# A helical minibinder against a Pseudovibrio capsid cement protein

The binder covered a patch of the Pseudovibrio capsid cement protein made of several β-strands and the loops beside them. This surface mixed exposed hydrophobic side chains with histidines and glycines, and it ran out to the C-terminus of the modelled sequence, which may be one domain of the protein. Nothing here rests on binding measurements; every structure and outcome is a prediction.

Target sequence: MQQFGLIKNFTSQGVTAKYRLIAPGTKGGHTKCAALDEKILGTSGVRGAKDGERLDVYLDGIRPVTFGGDVAFGDPLTSDAQGRAIKAEPASGVTIAIGGHAMCTATAGAVGDMHVLPGYITG

Starting binder, 68 residues: SKEERERLISQLQINRENIERLKQTQRQLAKQVPPGSPEHQELERAYKIIIEMHQRHEKFLEKQLAAA

The binder met the target with two helices. Helix 1 lay along the target's His115, Leu117 and Pro118, while helix 2 ran from the target's Phe73, past His101, to Tyr120, Ile121 and Thr122. All mutations were in the binder. Each design was made from, and compared with, the best one up to that point, called the working design.

## The C-terminal strand and the Phe73 and Leu117 loops

The first design combined M53L and H57L in helix 2 and was strongly disfavored by the calculation. Leu53 kept the methionine's contacts with the target's Pro76 and Ile121. Leu57 still met the target's Tyr120, but lost the histidine's contact with Ile121 and its hydrogen bond to Thr122. Binder Ile50 also shifted from Gly74 toward Pro76. Leucine has no polar side-chain atom, so the missing hydrogen bond was a plausible cause, although the two mutations were not tested apart.

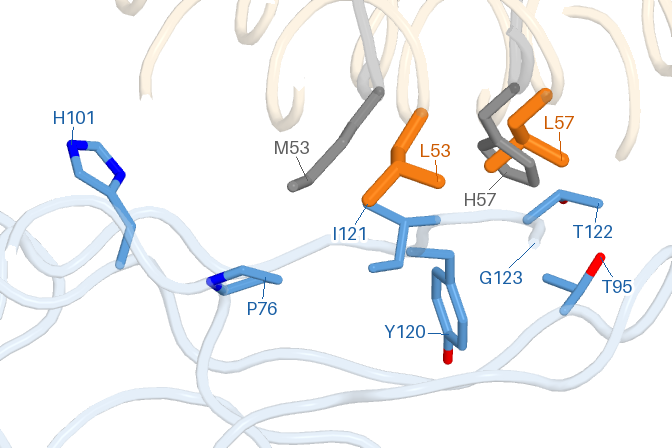
M53L and H57L near the target's Pro76, Tyr120, Ile121 and Thr122, with old side chains in gray, new ones in orange and target residues in blue. The close-ups each come from a single predicted structure, whose polar contacts are dashed; the text goes by what most predictions agree on, which may be fewer bonds.

Y47L, also in helix 2, was computed to be unfavorable. Binder Tyr47 had rested against the target's Phe73, whereas leucine made no lasting contact with the target. Leucine is hydrophobic too, which suggested that the reach or flat face of the ring mattered more than hydrophobicity alone.

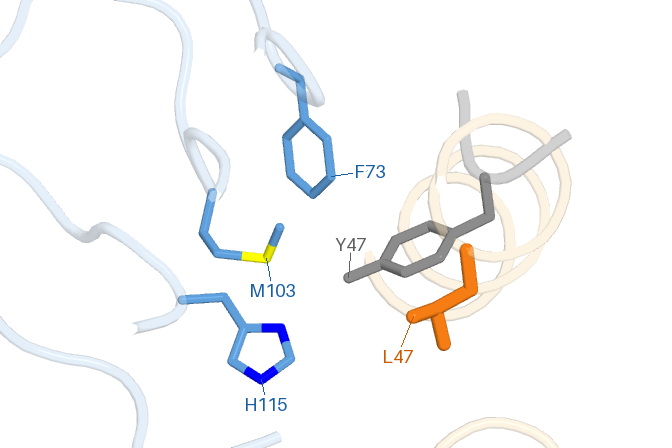
Y47L with the target's Phe73, Met103 and His115.

In helix 1, the calculation strongly disfavored N18F. Binder Asn18 had lain against the target's Leu117 and formed a hydrogen bond to the backbone of Pro118. With phenylalanine, the binder could not be placed reliably, so there were no new contacts to interpret. A bulky ring that cannot donate a hydrogen bond was probably a poor match for that exposed backbone.

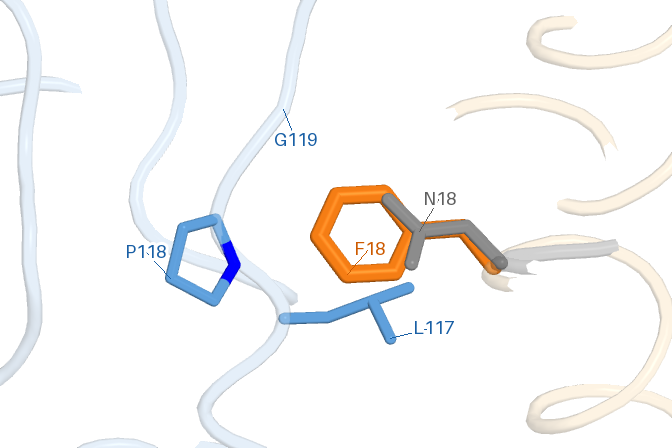
N18F, overlaid on the earlier design's pose, beside the target's Leu117, Pro118 and Gly119.

Y47R with F60H was disfavored. Arg47 lost the tyrosine's contact with the target's Phe73, while His60, like the phenylalanine before it, only grazed Thr95 and Thr122. Elsewhere, binder Ala46 left Phe73, Met53 traded Pro76 for Pro90, Leu29 reached Met103 and Arg56 settled against Gly123. The larger local change was at position 47, where a flexible, charged chain may have been a poor substitute for a ring. The starting sequence remained the working design.

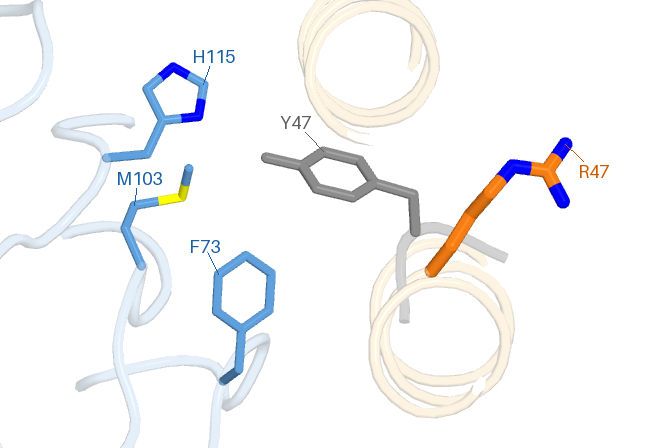
Y47R with the target's Phe73, Met103 and His115.

## The middle of helix 2

I50M was strongly favored by the calculation and became the working design. Binder Ile50 had sat against the target's Gly74 and His101; methionine kept both and also reached Met103. Isoleucine branches close to the backbone, whereas methionine is longer and can bend to follow a surface. That reach probably let it fill more of the space between the glycine and the neighboring strand.

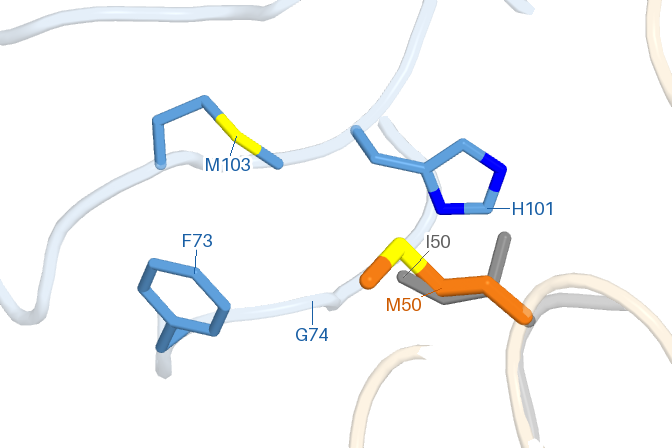
I50M among the target's Phe73, Gly74, His101 and Met103.

The next design, I14G with Y47N, was computed to be highly unfavorable. Glycine removed a faint contact between helix 1 and the target's Pro118, and Asn47 did not hold Phe73. Binder Ala46 gained Gly74 as Met50 moved from it toward Pro76, His54 lost a hydrogen bond to His101, and Phe60 left Thr122. Either mutation could have contributed, since glycine tends to destabilize a helix and asparagine offers much less surface than tyrosine.

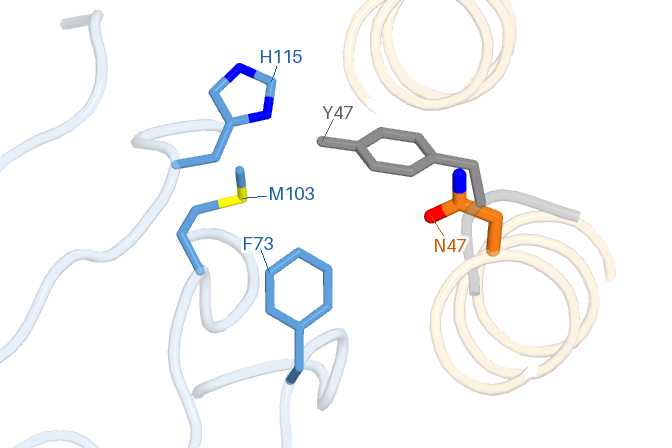
Y47N with the target's Phe73, Met103 and His115.

## The interface rim and the Leu117 loop

Q28Y left the calculated outcome essentially unchanged and was not kept. Gln28, in helix 1, had no persistent partner on the target, and the larger tyrosine merely brushed the target's Gln3. The position seemed too peripheral for a ring to bury much surface.

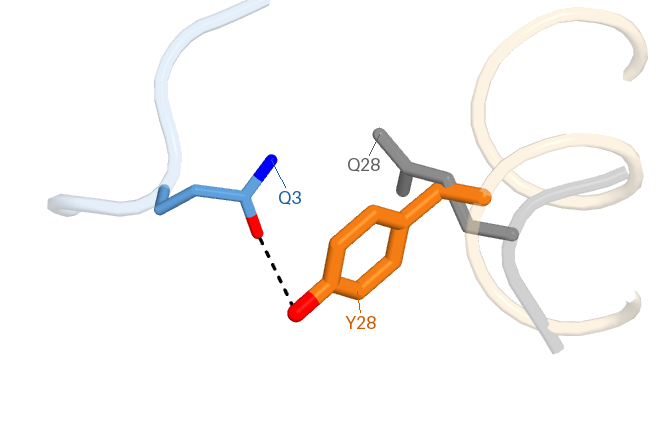
Q28Y near the target's Gln3.

I14V with R56N was likewise computed to be neutral. Val14 kept the slight contact with the target's Pro118. Binder Arg56 had lain against Gly123 and formed hydrogen bonds to the backbone of Thr122 and Gly123, all of which asparagine gave up. The lack of a penalty suggested that these bonds were worth little, as is common at an exposed edge where water competes for them.

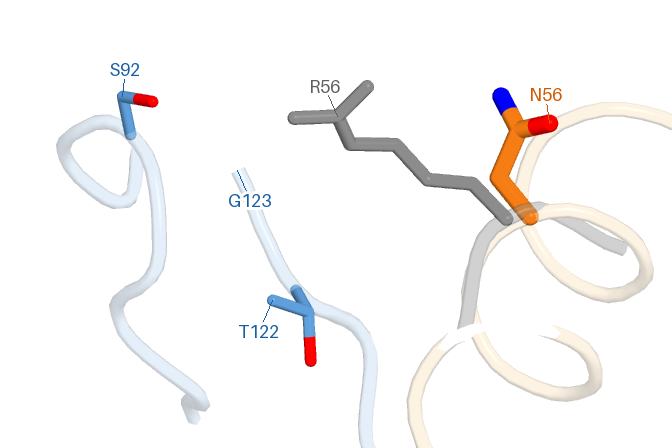
R56N near the target's Ser92, Thr122 and Gly123.

The calculation strongly disfavored L22E in helix 1. Glutamate still touched the target's Leu117, as leucine had, but it brought a carboxylate up to a hydrophobic side chain. Binder His54 also lost its hydrogen bond to His101, while Tyr47 gained contact with His101 and Met50 with Pro76. The likely cost was stripping water from a charged group, so a retained contact was not necessarily a useful one.

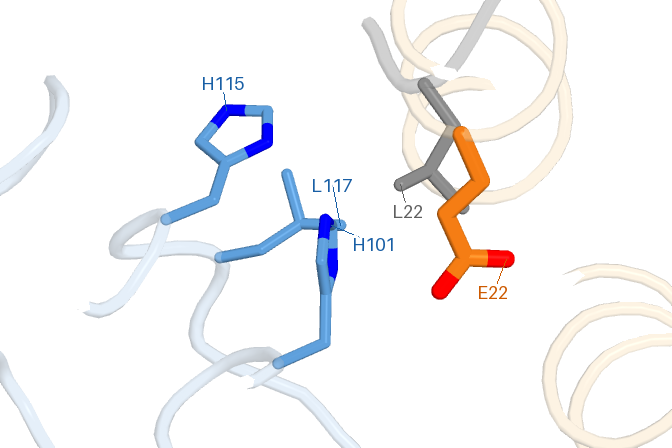
L22E with the target's His101, His115 and Leu117.

N18R together with L43V was also computed to be highly unfavorable. Arg18 reproduced the asparagine's contact with the target's Leu117 and its hydrogen bond to the Pro118 backbone. In helix 2, the shorter Val43 no longer reached Phe73. That loss, valine's weaker helix preference, or arginine's bulk and charge could each have been responsible, and this design did not distinguish among them.

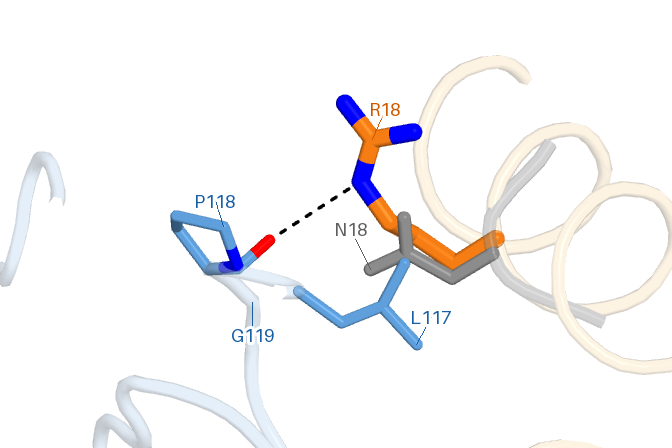
N18R beside the target's Leu117, Pro118 and Gly119.

## Pro76, the C-terminus and the periphery

M53Y with R56K was favored, and both mutations passed into the working design. Binder Met53 had by then been touching only the target's Pro76, whereas tyrosine spanned Pro76, His101 and Ile121. Lys56 kept a hydrogen bond to the Gly123 backbone but lost the arginine's other contacts. Farther along helix 2, Glu42 and Met50 gained Phe73, and Tyr47 gained His115. The broad ring bridging proline, histidine and isoleucine was the more plausible source of the gain, though neither mutation was tested alone.

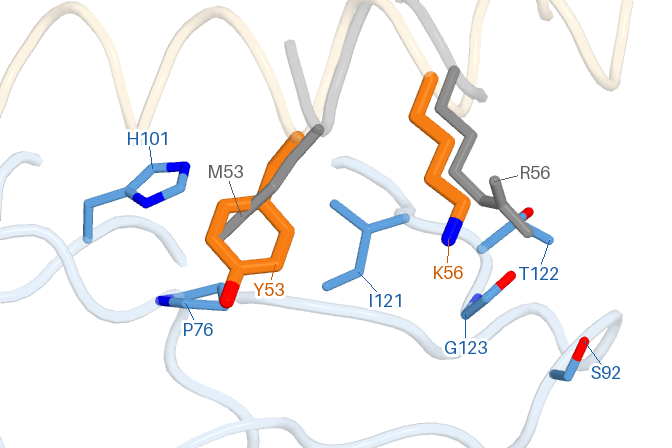
M53Y and R56K with the target's Pro76, His101, Ile121, Thr122 and Gly123.

Q28M with F60H made no appreciable difference to the calculation. Met28 stayed clear of the target, as glutamine had. His60 took over the phenylalanine's contact with the target's Thr122, and binder His54 gained packing against His101. Either ring appeared adequate beside the small, partly polar threonine.

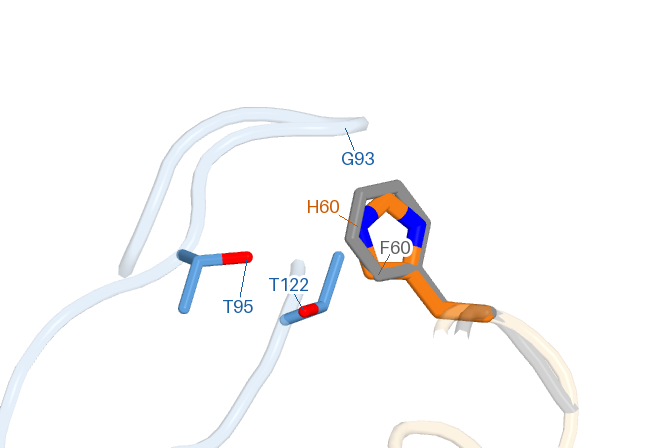
F60H near the target's Gly93, Thr95 and Thr122.

On its own, Q28M was again neutral. Neither the old nor the new side chain engaged the target consistently, so the added hydrophobic surface presumably had nothing to cover. This also implied that F60H had been close to neutral in the preceding pair.

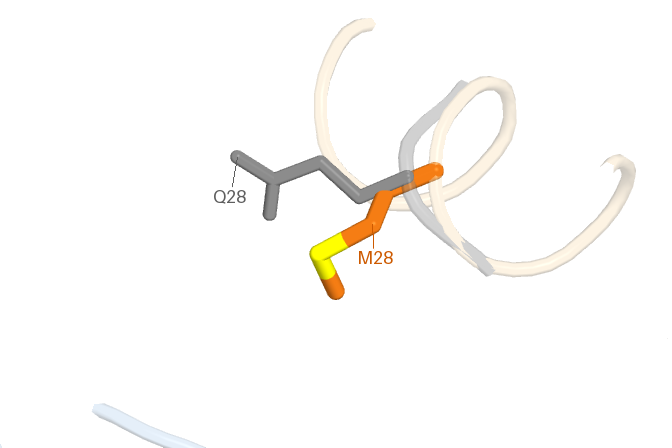
Q28M, with no target residue near enough to be drawn.

## Around Phe73, His115 and Leu117

I49K in helix 2 was neither favored nor disfavored. Isoleucine had only skimmed the target's Gly74. Lysine lay against that glycine, donated a hydrogen bond to the Phe73 backbone and formed a salt bridge with Asp75. These additions brought no computed advantage, perhaps because desolvating and ordering a lysine cost about as much as they returned.

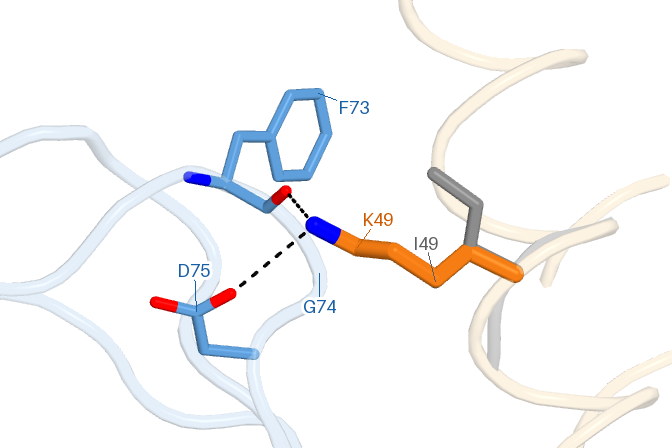
I49K with the target's Phe73, Gly74 and Asp75.

The calculation was similarly indifferent to E44I. Position 44 in helix 2 made no sustained contact with the target as either glutamate or isoleucine, which probably explained why removing a charge there had so little effect.

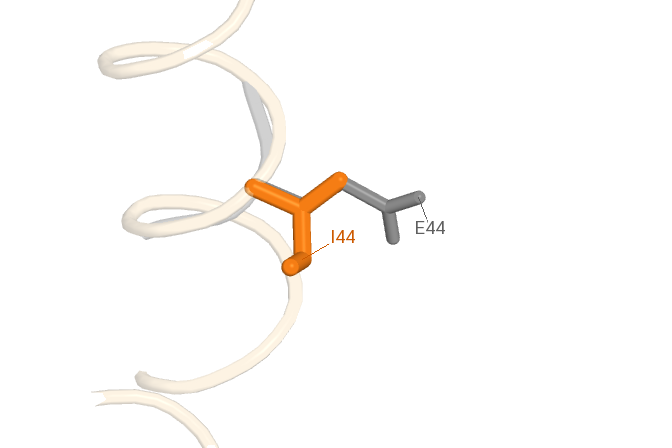
E44I, with no target residue close enough to appear.

L22K combined with A46K was strongly disfavored. Binder Leu22 had covered the target's Leu117, and Ala46 had sat against Phe73. With lysine at both positions, the prediction yielded no trustworthy binding arrangement. Each mutation put a charge where a nonpolar contact had been. The result was consistent with L22E, but the share due to position 46 was unknown.

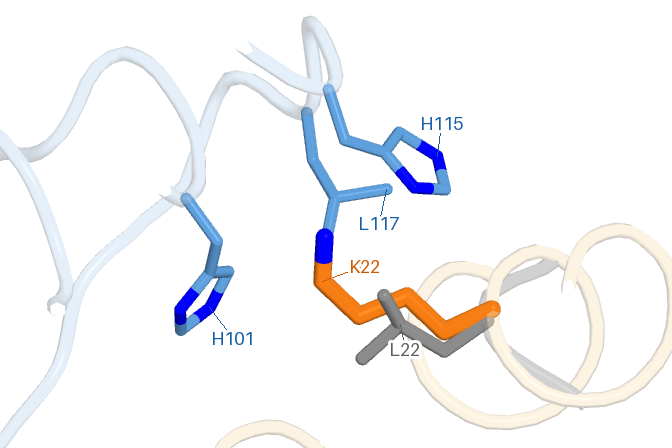
L22K, overlaid on the earlier design's pose, with the target's His101, His115 and Leu117.

Y47H was computed to be about neutral. In this working design, binder Tyr47 lay against the target's Met103 and His115 and formed a hydrogen bond to His115. Histidine kept only a marginal contact with Met103, so the contacts did not explain the tolerance. Unlike leucine, arginine and asparagine, it preserved an aromatic ring, but those residues had been tried in earlier backgrounds where Tyr47 met Phe73.

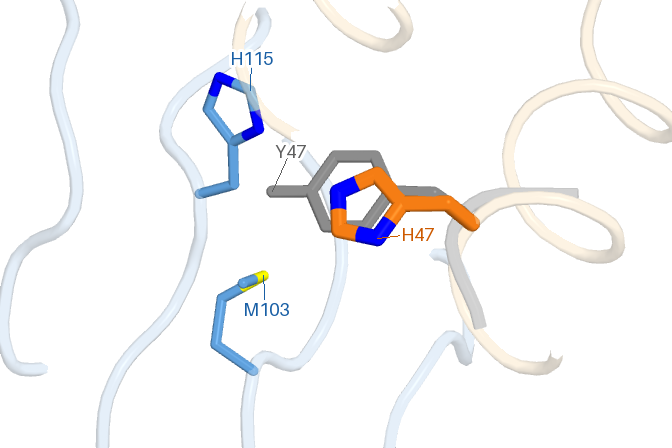
Y47H with the target's Met103 and His115.

The calculation disfavored A46L with I49L. Leu46 still touched the target's Phe73, Leu49 lost the light contact with Gly74, and binder Glu42 came away from Phe73. A larger residue at position 46 may have crowded the phenylalanine, although the change at 49 could not be ruled out.

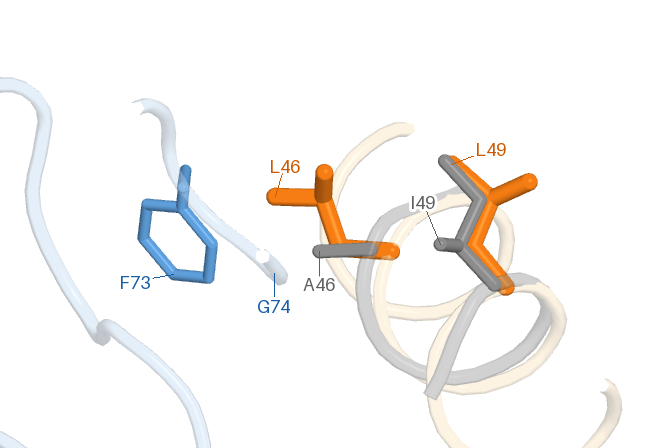
A46L and I49L beside the target's Phe73 and Gly74.

I49K with F60H produced no clear computed change. Lys49 again met the target's Gly74, the Phe73 backbone and Asp75, and His60 preserved the contact with Thr122. Both mutations had appeared in neutral designs before, and combining them added nothing evident.

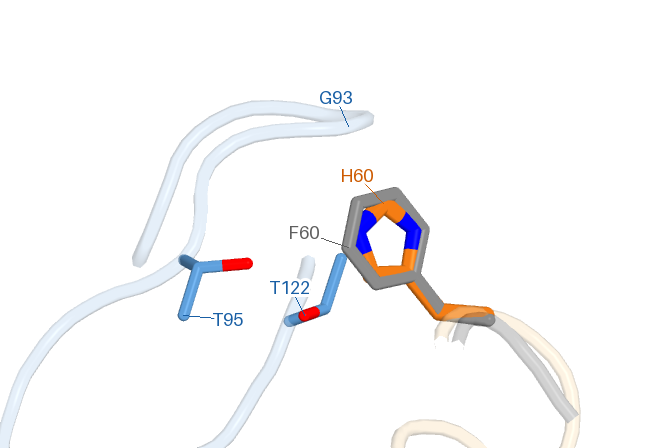
F60H near the target's Gly93, Thr95 and Thr122.

## The resulting interface

The best design overall carried I50M, M53Y and R56K. The calculation strongly favored it over the starting binder, and its interface was predicted with confidence.

Final binder sequence: SKEERERLISQLQINRENIERLKQTQRQLAKQVPPGSPEHQELERAYKIMIEYHQKHEKFLEKQLAAA

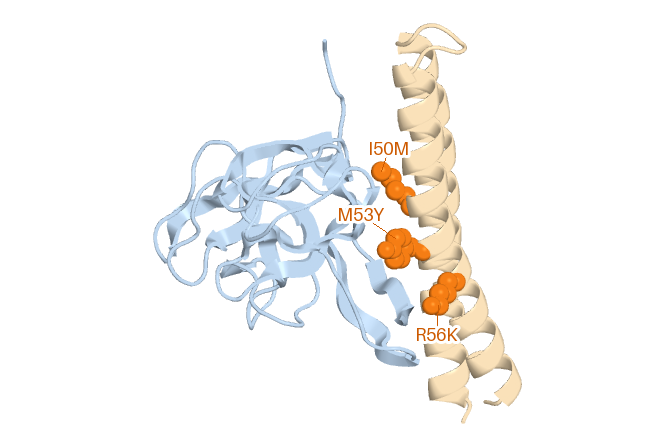
The whole final complex, with the target in pale blue, the binder in pale orange and the side chains that differ from the start as orange spheres.

## What the target wanted from a binder

The predictions favored broad side-chain coverage around the target's His101. At binder position 50, a long, flexible methionine did much better than isoleucine and ended up against Phe73, Gly74 and His101. At position 53, a tyrosine spanning Pro76, His101 and Ile121 was favored in the company of Lys56. Binder His54 supplied a hydrogen bond to His101 but was never varied.

On either side of this center, the predictions favored keeping the existing chemistry: a nonpolar Leu22 against the target's Leu117, a small polar Asn18 at the Pro118 backbone, and a His57 able to bond to Thr122. Near the target's Phe73, they favored a small Ala46, a leucine at 43 and an aromatic residue at 47. The evidence for positions 43, 46 and 57 came only from paired mutations.

The changes to avoid, by these calculations, were a charge at position 22, a bulky residue at 18 and loss of the ring at 47. Positions 28, 44, 49, 56 and 60 tolerated at least some substitutions, but neither a new salt bridge at the rim nor extra hydrophobic surface out of the target's reach improved predicted binding.